# Changing a minibinder against an Ignavibacteriota protein

The target is a secretion system C-terminal sorting domain-containing protein from an Ignavibacteriota bacterium.

Target sequence: MGKTMEEILPTEFQLKQNYPNPFKERTTIKFCVRDKARIGVEVFDSGRNKVETLVKEIKEAGTYKVEFNAKELANGIYFYRLQAGDFIETKKMVLLR

Starting binder: SEENRARRAEFFYGVASAETTREYIAKAERKIRNAKSGAELRKMIEIKRELEYYLEFAEEAEQ

Here is the predicted structure of the unmutated complex.
């Protein structure tokens, strides 16, 4: 998908490992959008209960970052999932105070 | 080599150094010893296992 601009765009949908990990309070989740799509980024606890929706909107191709704030969540392994059409990827993150 | 560098870059982007990871493992071990419920114990054991996995990558990347 070429544009008149010469900027480098992602060549794939991708979910990156959060940083920092482990984390005590806040962590950043980075993801790549290959093509314009409806994007969902959601966080789940170890029981597969949804904790928070971080992104729920249509996004153009590009690289994005969102911050997750653990607030008063208990120590544990949490999951964050990127959904972009048929693309679904899930990663773990460790909250440990 | 090029694959190893890419894996290290992704790993380091999201995880702490080996030294810091060992500090987290020690913290998890203390919480395991002091756990007040089976649920807490199981949770801390899971966390420790994940941290040990991270440590493998951190140590490999720092060689």
């Amino acid at each position: 998908m070429g544009k008149t601009m010469e900027e480098i765009l992602p060549t794939e949908f991708q979910l990156k490992q959060n940083y920092p990990n482990p984390f005590k309070e806040r962590t950043t989740i980075k993801f790549c959008v290959r093509d314009k799509a409806r994007i969902g980024v959601e966080v789940f606890d170890s029981g597969r209960n949804k904790v928070e929706t971080l992104v729920k909107e249509i996004k153009e191709a590009g690289t994005y970052k969102v911050e997750f704030n653990a607030k008063e969540l208990a120590n544990g392994i949490y999951f964050y999932r990127l959904q972009a059409g048929d693309f679904i990827e899930t990663k773990k993150m460790v909250l440990l105070r | 080599s090029e694959e190893n560098r890419a894996r290290r870059a992704e790993f380091f982007y999201g995880v702490a150094s080996a030294e810091t990871t060992r500090e987290y493992i020690a913290k998890a071990e203390r919480k395991i010893r002091n756990a007040k419920s089976g649920a807490e114990l199981r949770k801390m054991i899971e966390i420790k296992r994940e941290l040990e996995y991270y440590l493998e990558f951190a140590e490999e990347a720092e060689q």

All structures and binding outcomes here are computational predictions, and none comes from an assay.

## Step 1: G14D/L51K

Problem: The binder's loop residue G14 forms a backbone hydrogen bond with target N21, and L51, in helix 3, rests against target P22. Is G14D/L51K predicted to strengthen or weaken binding?

Solution: It is predicted to weaken it greatly, and the starting design stays. The variant has no reliable bound arrangement, so its contacts are unknown. Aspartate may restrict a loop that needs glycine's flexibility, or lysine may put a charge where proline suits a nonpolar neighbor.

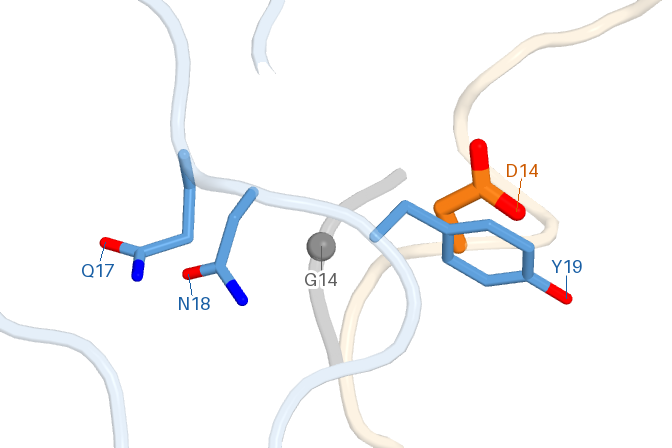
G14D is overlaid on the earlier design's pose near target Q17, N18 and Y19, with the old side chain gray, the new one orange and target residues blue. In every panel, a dashed line is a polar contact in that particular model; the text counts only contacts that most of the models share.

## Step 2: Y24L/L51M

Problem: Binder Y24, in helix 2, lies against target P22, K24 and L96, while L51 meets P22. Does binding get worse or better with Y24L/L51M?

Solution: Worse, most likely, so neither change is kept. M51 still reaches P22, and L24 holds P22 and L96 but misses the target's K24. Elsewhere, binder A16 loses its hydrogen bond to N21, and K43 lets go of N75 and G76. Leucine may cover too little of the surface that the ring spans.

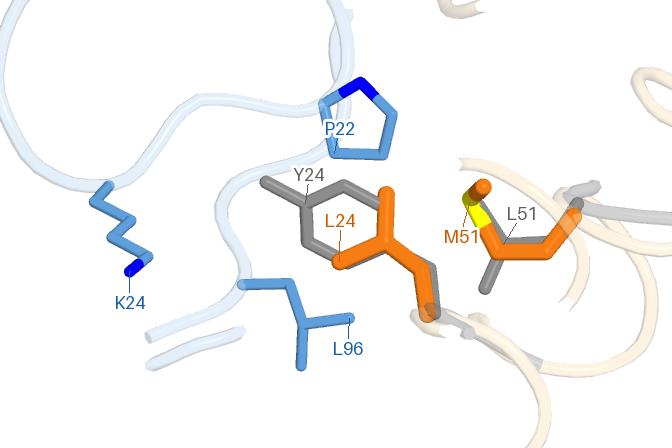
Y24L/L51M is shown with target P22, K24 and L96.

## Step 3: G14A/Y54H

Problem: Binder G14 bonds to the backbone of target N21. Y54, in helix 3, hydrogen-bonds to N21 and leans on both N21 and V94. Does G14A/Y54H reduce affinity?

Solution: Yes, predicted affinity decreases, and the pair is dropped. A14 contacts target Q17 instead, and H54 only grazes N21 and V94. Binder A16 also loses its bond to N21, and Y24 slips off target K24. Losing the hydrogen bonds around N21 together is a plausible cause.

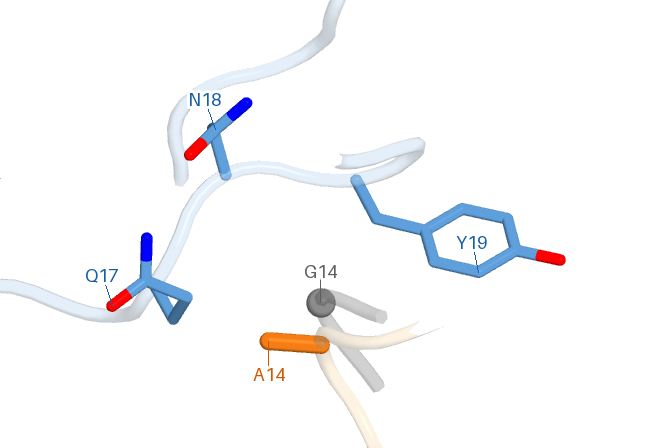
G14A is shown with target Q17, N18 and Y19.

## Step 4: V15A/I47M

Problem: The binder's loop residue V15 brushes target Y19 and N21, and I47, in helix 3, sits against N75, G76 and V94. Is V15A/I47M expected to give a better, worse or equivalent binder?

Solution: A worse binder is predicted, and both changes are discarded. A15 keeps the same faint contacts, while M47 trades target V94 for L96. Flexible methionine may fit less snugly than branched isoleucine, or alanine may support the loop less well.

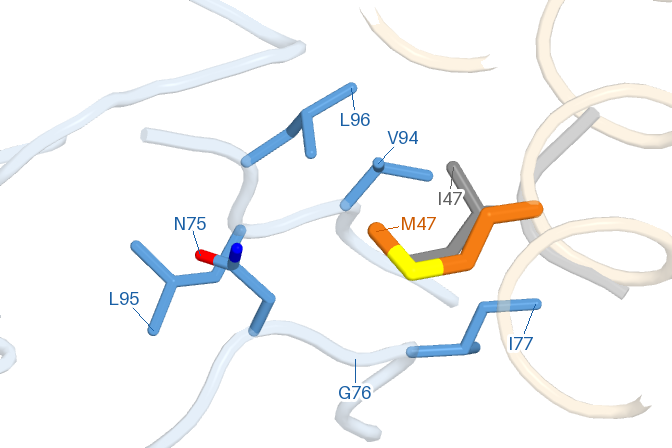
I47M is shown with target N75, G76, V94 and L96.

## Step 5: E50Q/Y54E

Problem: In helix 3, binder E50 forms a salt bridge with target K92 and touches V94, while Y54 engages N21 and V94. What is the predicted effect of E50Q/Y54E on complex formation?

Solution: Complex formation is predicted to be disfavored, so the starting design remains. Q50 lies against I77 and V94 without the salt bridge. E54 keeps a hydrogen bond to N21 but not the ring's packing, and binder K43 loses its bond to N75. A charge replacing a ring beside nonpolar V94 may be costly, though it is not tested alone.

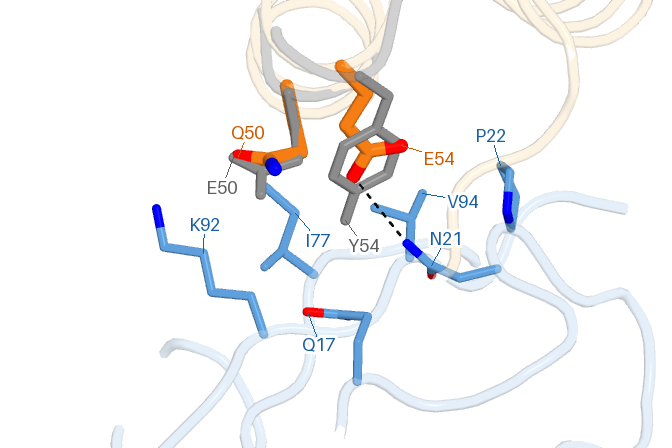
E50Q/Y54E is shown with target N21, I77, K92 and V94.

## Step 6: Y13H/Y54N

Problem: Binder Y13, in helix 1, rests on target K30, and Y54 contacts N21 and V94. Is Y13H/Y54N predicted to strengthen or weaken binding?

Solution: Neither; predicted binding stays about the same, and the pair is not adopted. H13 skims target Q17 and N54 skims N21, while binder E10 gains contact with Y19. That gain may offset the losses. Y54 therefore appears replaceable in some settings, which cautions against blaming its loss alone in earlier steps.

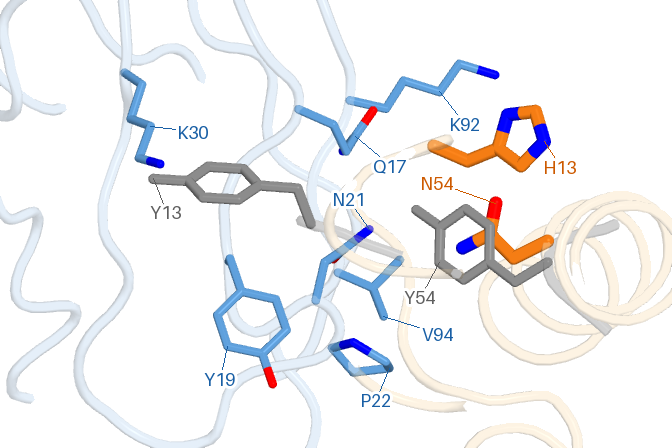
Y13H/Y54N is shown with target Q17, N21, K30 and V94.

## Step 7: V15Y/A28V

Problem: Binder V15 lightly contacts target Y19 and N21, and A28, in helix 2, just reaches L96. Does binding get worse or better with V15Y/A28V?

Solution: Most likely neither, and the starting design stands. Y15 settles against target Q17 and V28 against L96. Binder K27 exchanges its packing against L96 and R97 for a hydrogen bond to the R97 backbone, and Y24 loses target K24. The added bulk seems to redistribute contacts without a net gain.

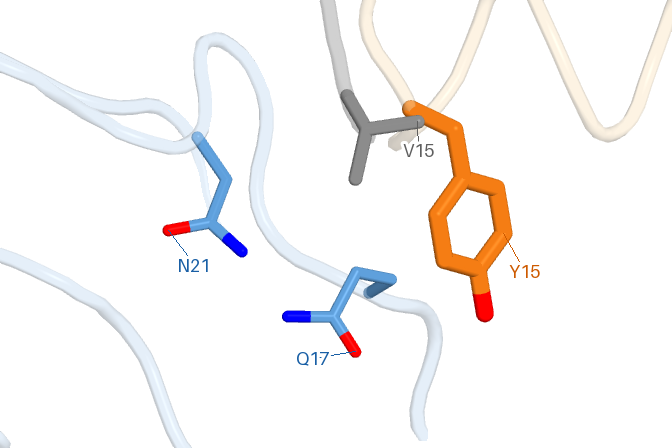
V15Y is shown with target Q17 and N21.

## Step 8: G14K/E50D

Problem: Binder G14 has its backbone bond to target N21, and E50 pairs with K92 while touching V94. Does G14K/E50D reduce affinity?

Solution: Yes, predicted affinity falls sharply, and neither change is kept. K14 lies on target Y19, without the N21 bond and close to the positive K30. The shorter D50 keeps the salt bridge but loses V94. Charge repulsion may contribute, and all three variants replacing G14 fare worse, though each carries a second change.

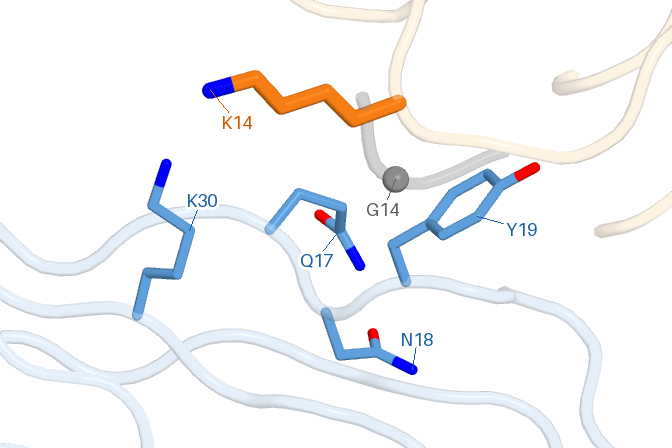
G14K is shown with target Q17, N18, Y19 and K30.

## Step 9: V15I/I45T

Problem: Binder V15 sits at the fringe of target Y19 and N21, while I45, in helix 3, makes no lasting contact with the target. Is V15I/I45T expected to be better, worse or equivalent?

Solution: It is predicted to be a better binder and becomes the best design so far. I15 lightly touches Q17, Y19 and N21, and T45 stays off the target. Binder E10 now hydrogen-bonds to Y19 and nestles against it. A subtle repositioning of the loop and helix 1 could explain the gain, but neither change can be credited separately.

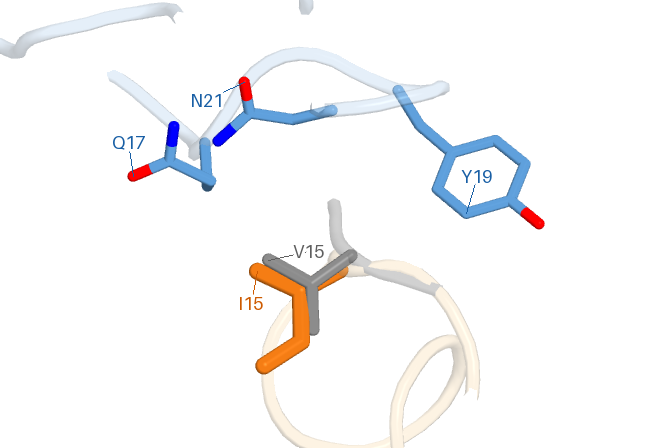
V15I is shown with target Q17, Y19 and N21.

## Step 10: Y13F/K31M

Problem: In the design carrying V15I/I45T, binder Y13 only grazes target Q17, and K31, in helix 2, lies along L96. How is Y13F/K31M predicted to affect complex formation?

Solution: Complex formation is predicted to be disfavored, so the pair is set aside. F13 has faint contacts with Q17, N18 and N21, as M31 does with N75, L96 and R97. Binder A16 loses its backbone bond to N21. The more hydrophobic side chains apparently find no close packing to make up for this.

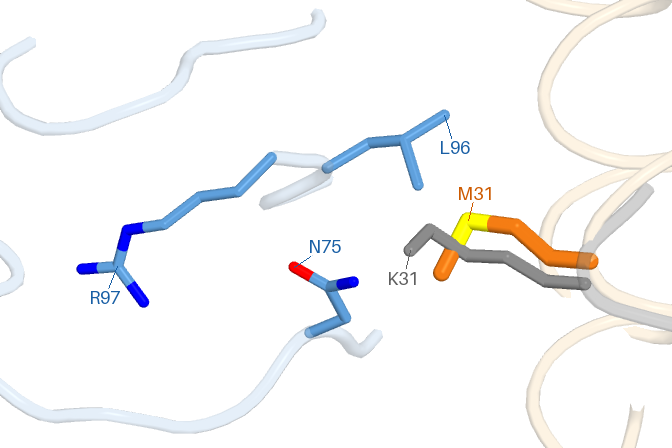
K31M is shown with target N75, L96 and R97.

## Step 11: T21L/M44Y

Problem: Binder T21, in helix 2, has no consistent target contact, and M44, in helix 3, just brushes N75 and L96. Is T21L/M44Y predicted to strengthen or weaken binding?

Solution: It is predicted to strengthen it, and both changes join V15I/I45T in the best design so far. L21 reaches target P22, while Y44 hydrogen-bonds to N75 and fits against N75 and L96. Binder K43 shifts its packing from G76 to N75, and K31 eases off L96. Both new residues plausibly help: leucine covers proline's nonpolar ring, and tyrosine offers a broad face plus a polar group.

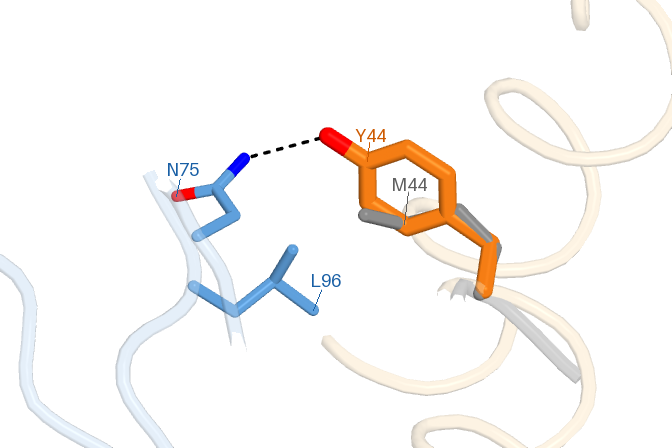
M44Y is shown with target N75 and L96.

## Step 12: I47V/E50L

Problem: Binder I47 now rests on target G76, and E50 lies against I77 and V94 while pairing with K92. Does binding get worse or better with I47V/E50L?

Solution: Most likely neither, so the best design so far is retained. V47 still covers G76, which binder K43 also regains. L50 contacts I77, K92 and V94. Its nonpolar packing may compensate for the missing salt bridge.

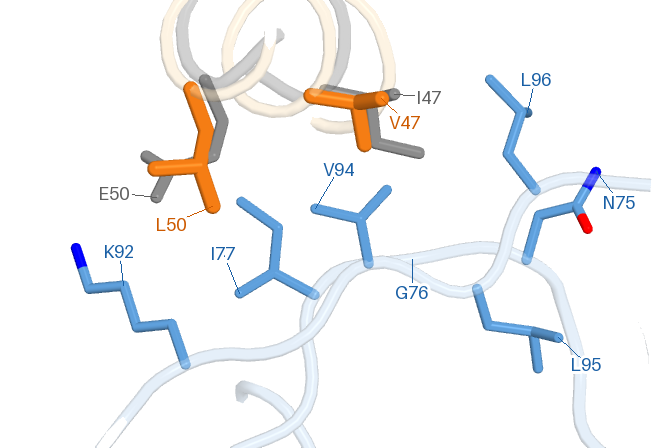
I47V/E50L is shown with target G76, I77, K92 and V94.

## Step 13: Y24M/K43Q

Problem: Binder Y24 spans target P22, K24 and L96. K43, in helix 3, lies against N75 and hydrogen-bonds to its backbone. Does Y24M/K43Q reduce affinity?

Solution: Yes, predicted affinity drops steeply, and the pair is discarded. M24 misses target K24, and Q43 keeps the hydrogen bond but not the packing. Binder E10 loses Y19, and Y44 loses L96. New contacts from binder G14, K27 and I47 do not make up the difference. Removing the ring may unsettle the interface, although K43Q could share the blame.

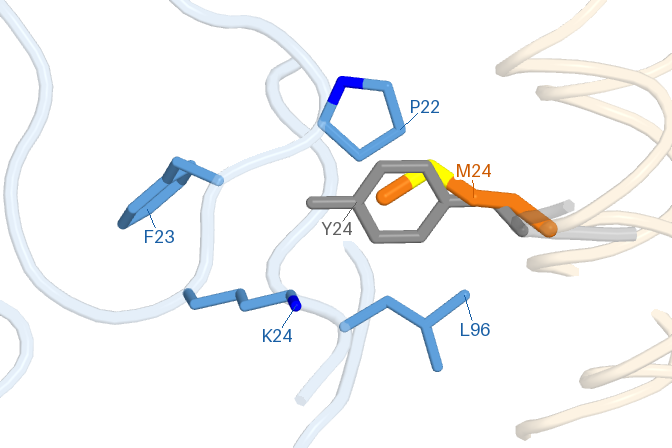
Y24M is shown with target P22, F23, K24 and L96.

## Step 14: R49E/E50L

Problem: Binder R49, in helix 3, stays clear of the target, while E50 engages I77, K92 and V94. Is R49E/E50L expected to be better, worse or equivalent?

Solution: It is predicted to be about equivalent and is not carried forward. E49 also stays clear, which may explain why reversing the charge is tolerated, and L50 touches the same three residues as E50. Binder G14, I15 and K43 gain contacts, while E10 loses target Y19 and L21 loses P22.

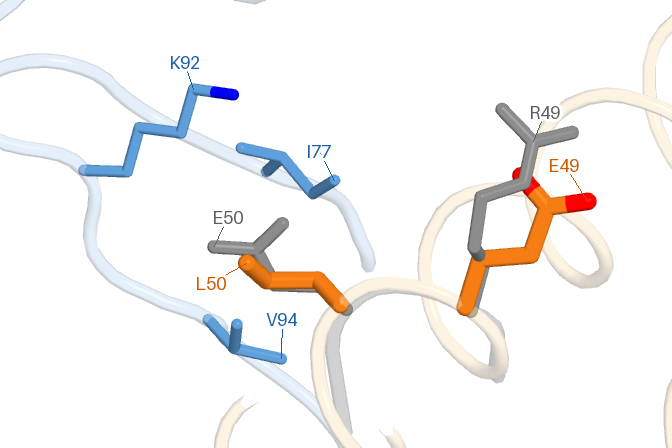
R49E/E50L is shown with target I77, K92 and V94.

## Step 15: Y13E/E50L

Problem: Binder Y13 skims target Q17, and E50 bridges to K92 beside I77 and V94. What is the predicted effect of Y13E/E50L on complex formation?

Solution: It is predicted to be essentially unaffected, and neither change is adopted. E13 grazes target K16 and Y19, and L50 holds only I77 and V94. Among other shifts, binder E10 moves its hydrogen bond from Y19 to Q14. Position 13 seems peripheral enough to accept a charge.

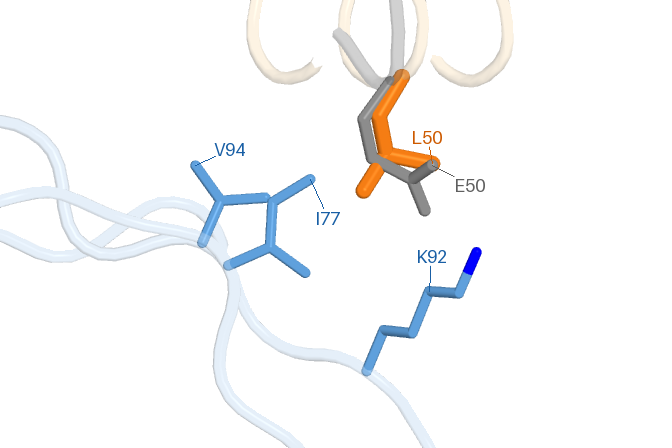
E50L is shown with target I77, K92 and V94.

## Step 16: K31R/E50L

Problem: Binder K31 now only just reaches target N75 and R97, while E50 contacts I77, K92 and V94. Is K31R/E50L predicted to strengthen or weaken binding?

Solution: Neither; predicted binding holds about level, and the best design so far stays. R31 hydrogen-bonds to the R97 backbone, L50 covers I77, K92 and V94, and binder I47 gains I77. A bond at this edge may add little because water competes for it. Again, the salt bridge appears dispensable when leucine takes position 50.

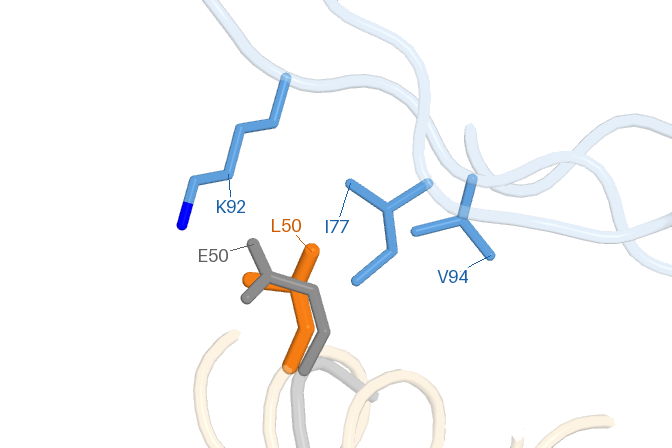
E50L is shown beside target I77, K92 and V94.

## Step 17: Y24R/K27A

Problem: Binder Y24 covers target P22, K24 and L96. K27, also in helix 2, lies against L96 and R97, near the like-charged K24. Does binding get worse or better with Y24R/K27A?

Solution: Worse, most likely, and the pair is dropped. R24 keeps P22 and L96 and bonds to the L96 backbone, but brings its own positive charge near target K24. A27 hardly reaches L96, though binder L51 gains V94. The repulsion seems merely relocated, at the cost of the ring and the lysine's packing.

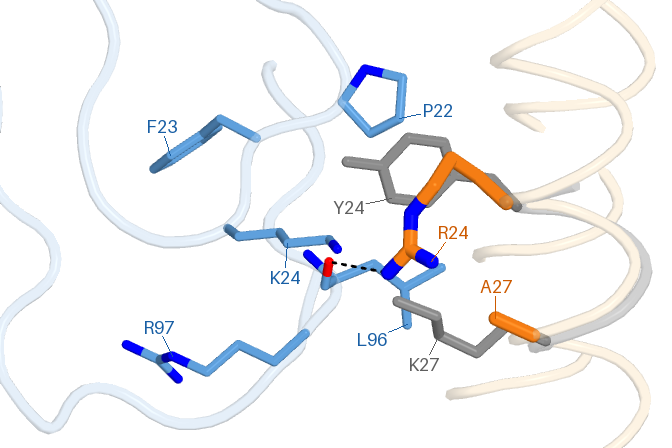
Y24R/K27A is shown with target P22, K24, L96 and R97.

## The design with V15I/T21L/M44Y/I45T

The best design overall comes from step 11. It is predicted to bind far better than the start, with a confidently modelled interface.

Final binder: SEENRARRAEFFYGIASAETLREYIAKAERKIRNAKSGAELRKYTEIKRELEYYLEFAEEAEQ

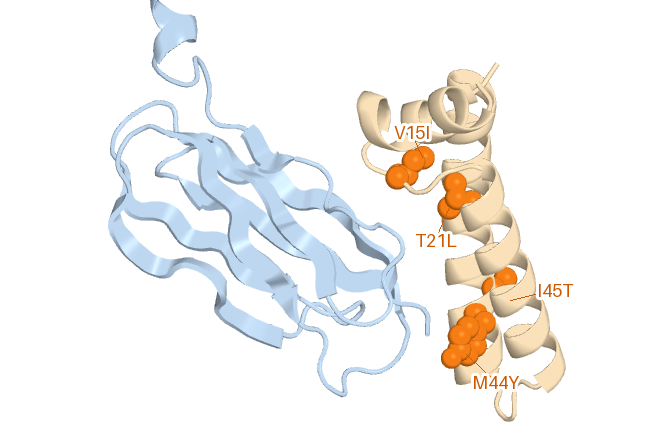
The final complex shows the target in pale blue and the binder in pale orange, with side chains that differ from the start as orange spheres.

## What does this target want from a binder?

The predictions favor broad, largely nonpolar coverage of target P22 and L96. Binder L21 and L51 meet P22, the chain of K27 lies along L96, and Y24 spans both. Every variant replacing that tyrosine fares worse, though none replaces it alone.

Around target N75, the models favor side chains that both pack and hydrogen-bond, as binder K43 and Y44 do. A branched residue at binder position 47, isoleucine or valine, suits G76. Position 50 accepts glutamate or leucine, both of which reach I77 and V94.

Near target N21, the favored binder loop keeps G14, carries I15 and offers a backbone hydrogen bond from A16. Binder Y54 adds a bond to N21 and E10 one to Y19, although both can be lost without a net predicted penalty.

The predictions argue against replacing binder G14 or Y24, putting new positive charges beside target K24 or K30, and adding charge at binder positions 51 or 54. Since every step pairs two changes, these preferences remain inferences.